A nanobody against a DUF3848 domain-containing protein

The starting design is a nanobody that sets all three of its complementarity-determining regions (CDRs) against a largely helical, acidic surface of a DUF3848 domain-containing protein from Lachnospiraceae. All structures and substitution effects described here come from computation, with no experimental measurement.

Target sequence, possibly a single domain of the protein: MIRGDKMISLEKRYENFKSTIEECGSYLLLEDDDTIKHNLFEEFSIDIISFLHEDTLNLFLDEGMIDNDILEKSIELRNAYLELERIPDMLNVETVKTSEKWKNILRKSDEISELLYW

Starting nanobody: QVQLVESGGALVQPGGSLRLSCAASGFTLSFGIMSWYRQAPGKEREWVAAITMLSGRTSYEDSVKGRFTISRDDARNTVYLQMNSLKPEDTAVYYCARGLPRPGPKIDYWGQGTQVTVSS

Predicted structure:
């Protein structure tokens, strides 16, 4: 790299994408509150912005790292989270356990995990 | 008690058909990857087919493509393997298996197996 910028390799970005998906899932409903808070509000909420950005997902698709189904579901997941983030009082453990919007997010992440790890 | 129970294995003639069932009890097959494996006498257990439970994607080992179909029935908590155009080479104990879609061990539950014999 001529400029010396810290450009994360596509392979590292793909690993981070997979980690982001793993931070979110229905398994969280069986975990304690501190785990839910850490994984969703301290990790997933930050990572989903960068590692599920549509530009990044299209690079993965172009290189054959994901297929169109994973691309579409990942865009939907990111959009659903960003929509939820704008609703007052939705970013807490109680609503993760009770909200249909959170249930949809957890289920979507589960679907992507199935496609990634089969 | 978490169990996977296979059924439907039988003796059939070449060219025949069978449908295997894998019923789950003690947990719901709502998430993860369900697979069929088979093991012939003196051989390693080999993968045959898989289905993703939420996404519904299917995959098959090359020698069974076009002859075998994996499917599921959510209401009965059951996965099926429809086997058509059976050959003597398909003779094996067939196992149902469940895996979580994450890094690490691929299979977290195995069934007991059901015998399929293809012979004249």
């Amino acid at each position: 790299m001529i400029r010396g910028d810290k450009m994360i390799s596509l392979e590292k970005r793909y690993e981070n994408f997979k980690s982001t998906i793993e931070e979110c899932g229905s398994y969280l409903l069986l975990e304690d509150d501190d785990t839910i808070k850490h994984n969703l509000f301290e990790e997933f909420s930050i990572d989903i912005i960068s590692f599920l950005h549509e530009d990044t997902l299209n690079l993965f698709l172009d290189e054959g790292m994901i297929d169109n189904d994973i691309l579409e579901k990942s865009i939907e997941l990111r959009n659903a989270y960003l929509e939820l983030e704008r609703i007052p009082d939705m970013l807490n453990v109680e609503t993760v356990k009770t909200s249909e919007k959170w249930k949809n997010i957890l289920r979507k992440s589960d679907e992507i995990s199935e496609l990634l790890y089969w | 008690q978490v169990q996977l129970v296979e059924s439907g294995g039988a003796l059939v003639q070449p060219g025949g058909s069978l449908r295997l069932s894998c019923a789950a009890s003690g947990f719901t097959l709502s998430f993860g990857i369900m697979s069929w494996y088979r093991q012939a006498p003196g051989k390693e257990r080999e993968w045959v087919a898989a289905i993703t439970m939420l996404s519904g994607r299917t995959s098959y080992e090359d020698s069974v493509k076009g002859r075998f179909t994996i499917s599921r029935d959510d209401a009965r908590n059951t996965v099926y393997l429809q086997m058509n155009s059976l050959k003597p080479e398909d003779t094996a104990v067939y196992y149902c298996a469940r895996g979580l879609p994450r890094p690490g061990p691929k299979i977290d539950y195995w069934g007991q197996g059901t015998q399929v014999t293809v012979s004249s």

Residues are numbered sequentially along each chain, without an antibody numbering scheme, and belong to the nanobody unless marked as the target's. Target E114 accepts hydrogen bonds from the backbone of G32 in CDR1, the backbones of M53, L54 and S55 in CDR2, and the S55 side chain. I33, T52, R57 and S59 gather around target W118, and R57 also forms salt bridges with target D67 and D69. F31 lies against target D110 and E114. In CDR3, P101 rests on target S113 and E114, and P103 on target E22 and Y117. Each mutant is compared with its parent, the best design up to that point.

The mutant I33F+S55A is predicted to bind better than the starting design. Position 33 stays against target W118, now with an aromatic ring. A55 keeps its backbone hydrogen bond to target E114 but gives up the hydroxyl's bonds to target E114 and the target E111 backbone, along with contact with target L115. The nanobody shifts: T52 gains a hydrogen bond to target E114, G32 loses its own, and F31 moves from target D110 and E114 to target S26 and Y27. Neither substitution can be credited alone, and both are carried forward.

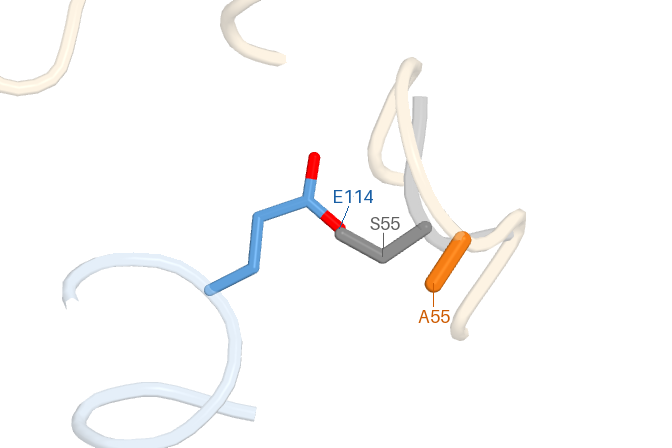
S55A beside target E114, with the earlier binder laid onto the new pose; in close-ups the old side chain is gray, the new one orange and target residues blue. Here and below, any dashes link polar atoms that lie close in one sampled model; the description keeps to bonds found in a majority of the models.

With F31P, the modelled interface improves. The phenylalanine lies against target S26, Y27 and L30, whereas the proline sits on target D110 and E114. As the pose shifts, G32 recovers its backbone bond to target E114 and A55 settles against target E111 and L115. Lost are the T52 hydrogen bond, the contact of L100 with target Y27 and a salt bridge from R102 to target E31. The compact, rigid proline may hold CDR1 in a shape suited to target E114. This mutant becomes the parent.

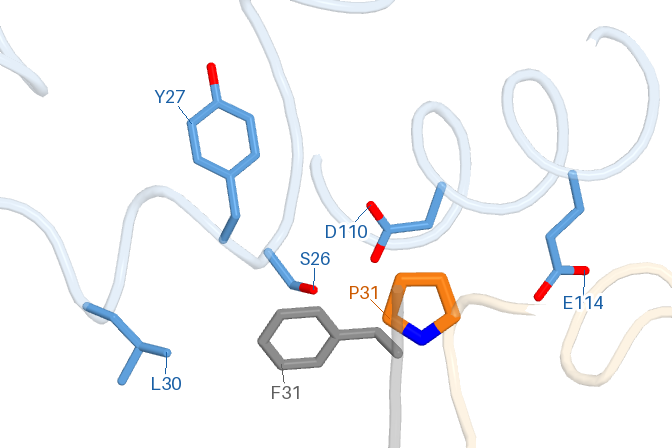
F31P with target S26, Y27, L30, D110 and E114.

Predicted affinity decreases sharply for G32S+S59L. In the parent, G32 offers its backbone to target E114 and S59 touches target W118. The mutant cannot be placed reliably, so its contacts are unknown. Serine may disturb a turn that needs glycine, or leucine may crowd the tryptophan ring.

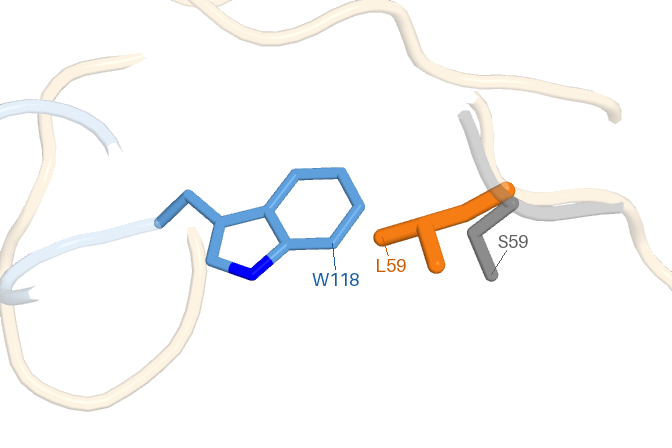
S59L near target W118, with the mutant laid onto the parent's pose.

F33H+T52K makes the modelled interaction much weaker. Both parent residues lie against target W118, and T52 also touches target E114. No dependable arrangement emerges for the mutant. Although lysine complements glutamate in charge, its long side chain may not fit here, and histidine offers the tryptophan a more polar partner than phenylalanine does.

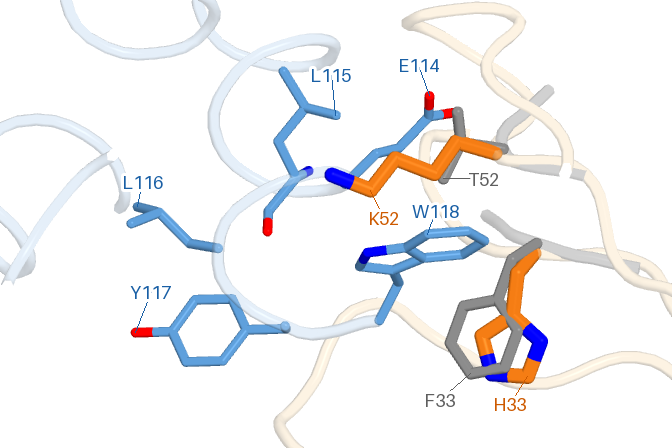
T52K and F33H laid onto the parent's pose, with target E114, L115, L116, Y117 and W118.

The single substitution L54Y is predicted to bind worse. Leucine contacts target D110 and E114. Tyrosine keeps the backbone bond to target E114, lies against target K73, E111, E114 and L115, and hydrogen bonds to that lysine. The nanobody moves, adding contacts from P31 to target E111, L100 to target Y27, and R57 to the target W118 backbone. However, A55 leaves target E111 and L115, and R57 loses its salt bridge with target D67. These losses apparently outweigh the gains, and leucine stays.

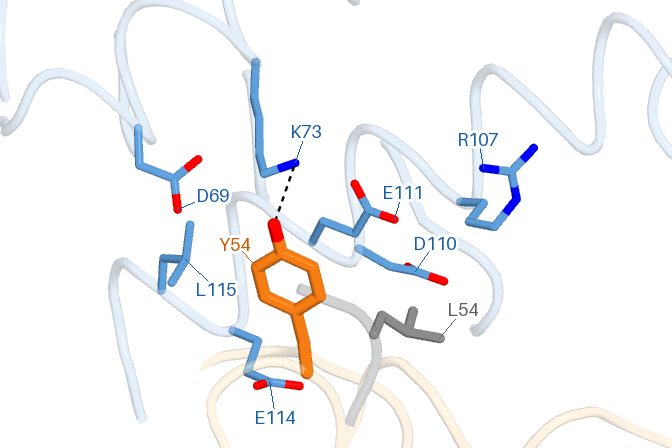
L54Y among target D69, K73, R107, D110, E111, E114 and L115.

The modelled interface deteriorates greatly with M53K+R102K. Position 53 retains its backbone bond to target E114, position 102 still only grazes target Y117, and the one contact lost is that of A55 with target E111. The contacts do not explain so large an effect. Methionine might help support the loops in a way that a charged lysine cannot, but the pair leaves this unresolved.

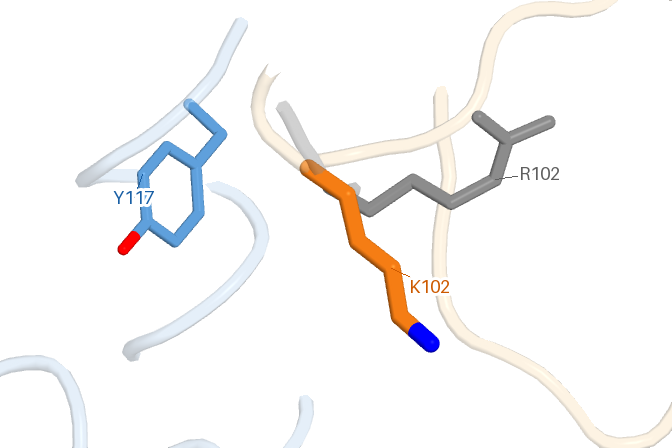
R102K beside target Y117.

For G32E+R57E, predicted affinity decreases steeply, and the complex has no trustworthy geometry. The parent's R57 pairs with target D67 and D69 while lying along target L115 and W118, and G32 bonds to target E114. Both substitutions bring negative charge toward target carboxylates, so repulsion is a plausible cause, perhaps compounded by the loss of glycine.

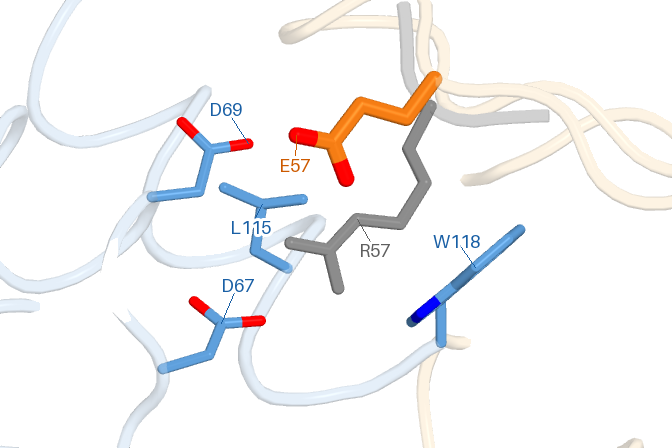
R57E laid onto the parent's pose, with target D67, D69, L115 and W118.

In CDR3, P101Q+R102Y is predicted to bind far worse. P101 rests on target S113 and E114 in the parent, while R102 makes only marginal contact with target Y117. The mutant's placement is uncertain. Replacing proline may remove both a compact packing surface and a restraint on the loop, though the tyrosine could also contribute.

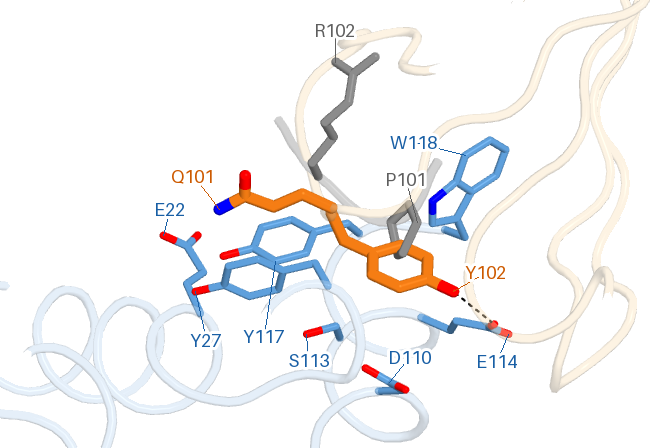
R102Y and P101Q with target E22, Y27, D110, S113, E114, Y117 and W118.

The modelled interaction gets much weaker with T52R+M53K. The parent fits T52 against target E114 and W118 and directs the M53 backbone toward the same glutamate, whereas the mutant finds no convincing binding mode. Added positive charge is evidently not enough on this acidic surface, possibly because long side chains distort the segment whose backbone holds the carboxylate.

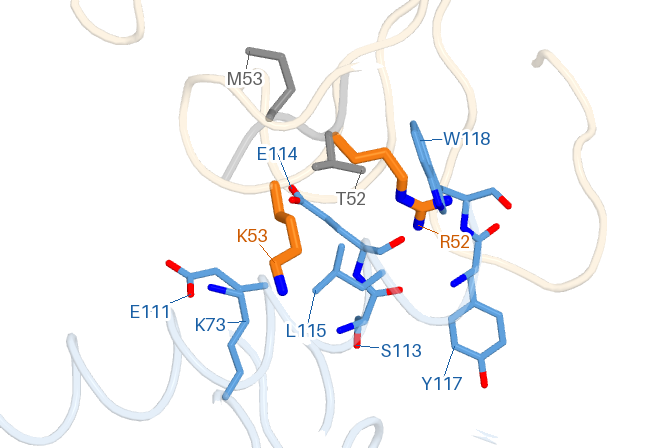
T52R and M53K laid onto the parent's pose, with target K73, E111, S113, E114, L115, Y117 and W118.

P103R decreases predicted affinity. Proline lies against target Y117, but arginine finds no lasting partner on the target. Nearby P101 also loses its hold on target S113 and E114, although L54 gains contact with target E111. This suggests that P103 both covers the tyrosine and helps position the neighbouring part of CDR3. The parent is retained.

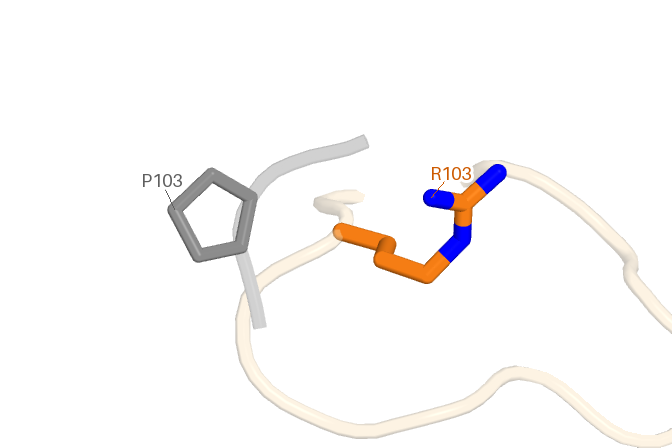
P103R with the parent laid onto the new pose and no target residue within drawing range.

With A50W+R102L, the modelled interface deteriorates severely. In the parent, A50 only brushes target W118, as R102 does target Y117. The mutant has no well-defined position from which to read new contacts. A light contact need not mean spare room, and a tryptophan at position 50 may collide with the residues already around target W118. The share due to R102L is unknown.

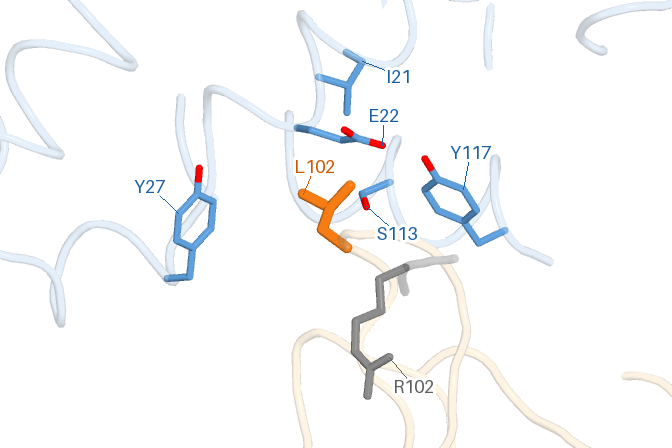
R102L with target I21, E22, Y27, S113 and Y117.

G32Y+T58I is predicted to bind much worse. It replaces the glycine that bonds to target E114 and a threonine at the fringe of target W118, and yields no reliable complex. Serine, glutamate and tyrosine at position 32 all accompany large losses, which points to a need for glycine's small size or backbone freedom, although each comes with a second substitution.

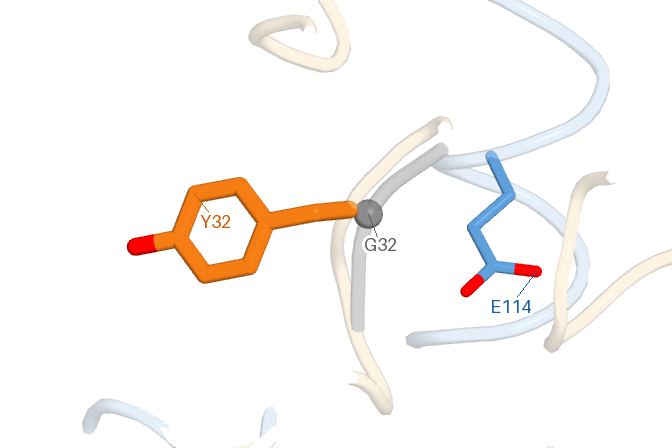
G32Y laid onto the parent's pose, beside target E114.

Predicted affinity increases with F33I+T58I. Where phenylalanine contacts target W118, the restored isoleucine at position 33 reaches both target Y117 and W118. I58, like the threonine before it, scarcely meets target W118. The branched side chain at 33 may fit the two aromatic residues better, while I58 could act indirectly on CDR2, and their shares cannot be separated. Tolerance of T58I here also suggests that G32Y is the main liability in the preceding mutant. Both F33I and T58I enter the parent.

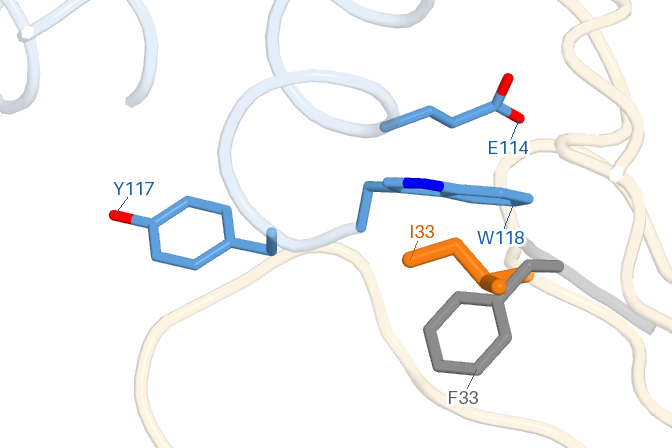
F33I with target E114, Y117 and W118.

T52H+M53E greatly weakens the modelled interaction. The parent's contacts, T52 with target E114 and W118 and the M53 backbone with target E114, give way to an uncertain arrangement. The histidine ring may be too bulky for the threonine's place, and glutamate adds negative charge near an acidic helix.

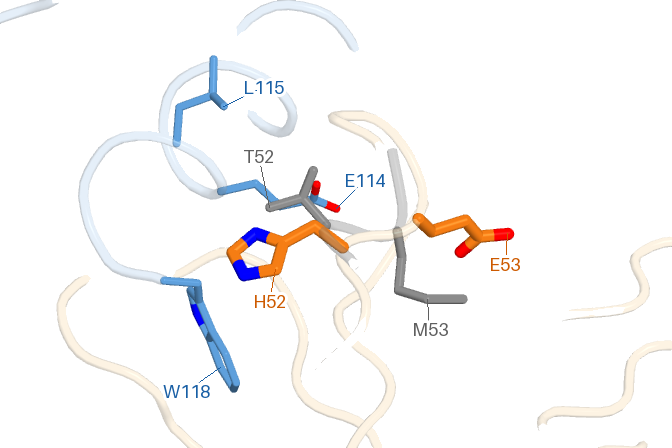
T52H and M53E with target E114, L115 and W118.

The mutant R102L+D108I is predicted to bind worse. Position 102 remains at the very edge of target Y117, and position 108 has no consistent target contact before or after. The visible change is in CDR1, where P31 loses contact with target E114. Exchanging two charged CDR3 residues for hydrophobic ones may alter how the loops sit, but the local contacts offer no explanation.

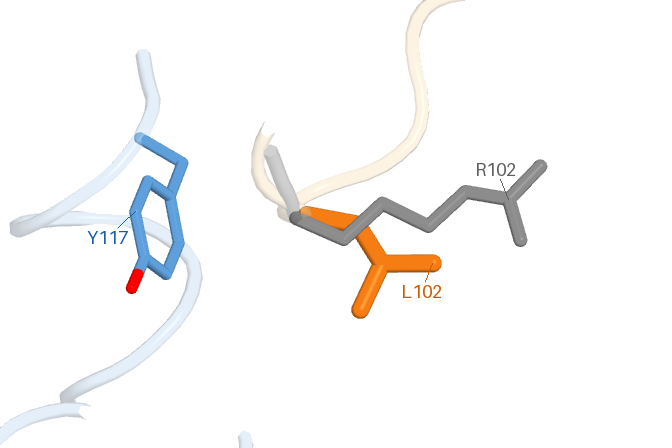
R102L beside target Y117.

With T52N alone, predicted affinity decreases sharply. Threonine fits against target E114 and W118, while the asparagine mutant cannot be positioned with confidence. Since asparagine is also neutral, polar and fairly small, the requirement seems to be threonine's particular branched shape, with its methyl and hydroxyl groups. That reading agrees with the losses in the double mutants carrying lysine, arginine or histidine here.

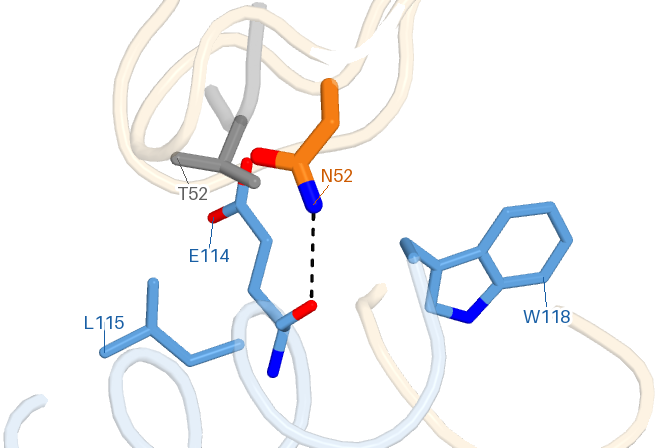
T52N with target E114, L115 and W118.

The best design overall is the parent produced by F33I+T58I. Because position 33 has returned to isoleucine, it differs from the start by F31P+S55A+T58I. It is predicted to bind far better than the starting nanobody, and its interface is modelled with confidence.

Final nanobody: QVQLVESGGALVQPGGSLRLSCAASGFTLSPGIMSWYRQAPGKEREWVAAITMLAGRISYEDSVKGRFTISRDDARNTVYLQMNSLKPEDTAVYYCARGLPRPGPKIDYWGQGTQVTVSS

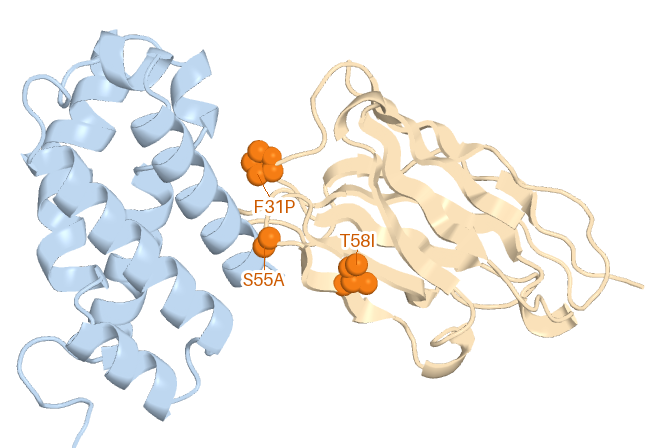
The whole final complex, with the target pale blue, the nanobody pale orange and side chains that differ from the start as orange spheres.

The predictions favor a binder that holds target E114 with backbone hydrogen bonds from positions 32, 53, 54 and 55. Around this site they prefer proline to phenylalanine at 31, threonine to asparagine at 52 and leucine to tyrosine at 54. Glycine at 32, methionine at 53 and alanine at 55 are supported only by paired substitutions. Target W118 is surrounded by I33, A50, T52, R57 and S59, with K106 bonding to its backbone. Arginine at 57 supplies positive charge where it can pair with target D67 and D69, and the CDR3 prolines provide compact surfaces, P101 for target S113 and E114 and P103 for target E22 and Y117.

The same predictions argue against a side chain at 32, bulk at 50, 52 or 59, acidic residues facing the target's carboxylates, and replacement of the CDR3 prolines or R102, though most of this evidence comes from double mutants. They give no support to adding positive charge merely because the target is acidic. What they favor is compact, closely fitting side chains that leave the loop backbones directed at target E114.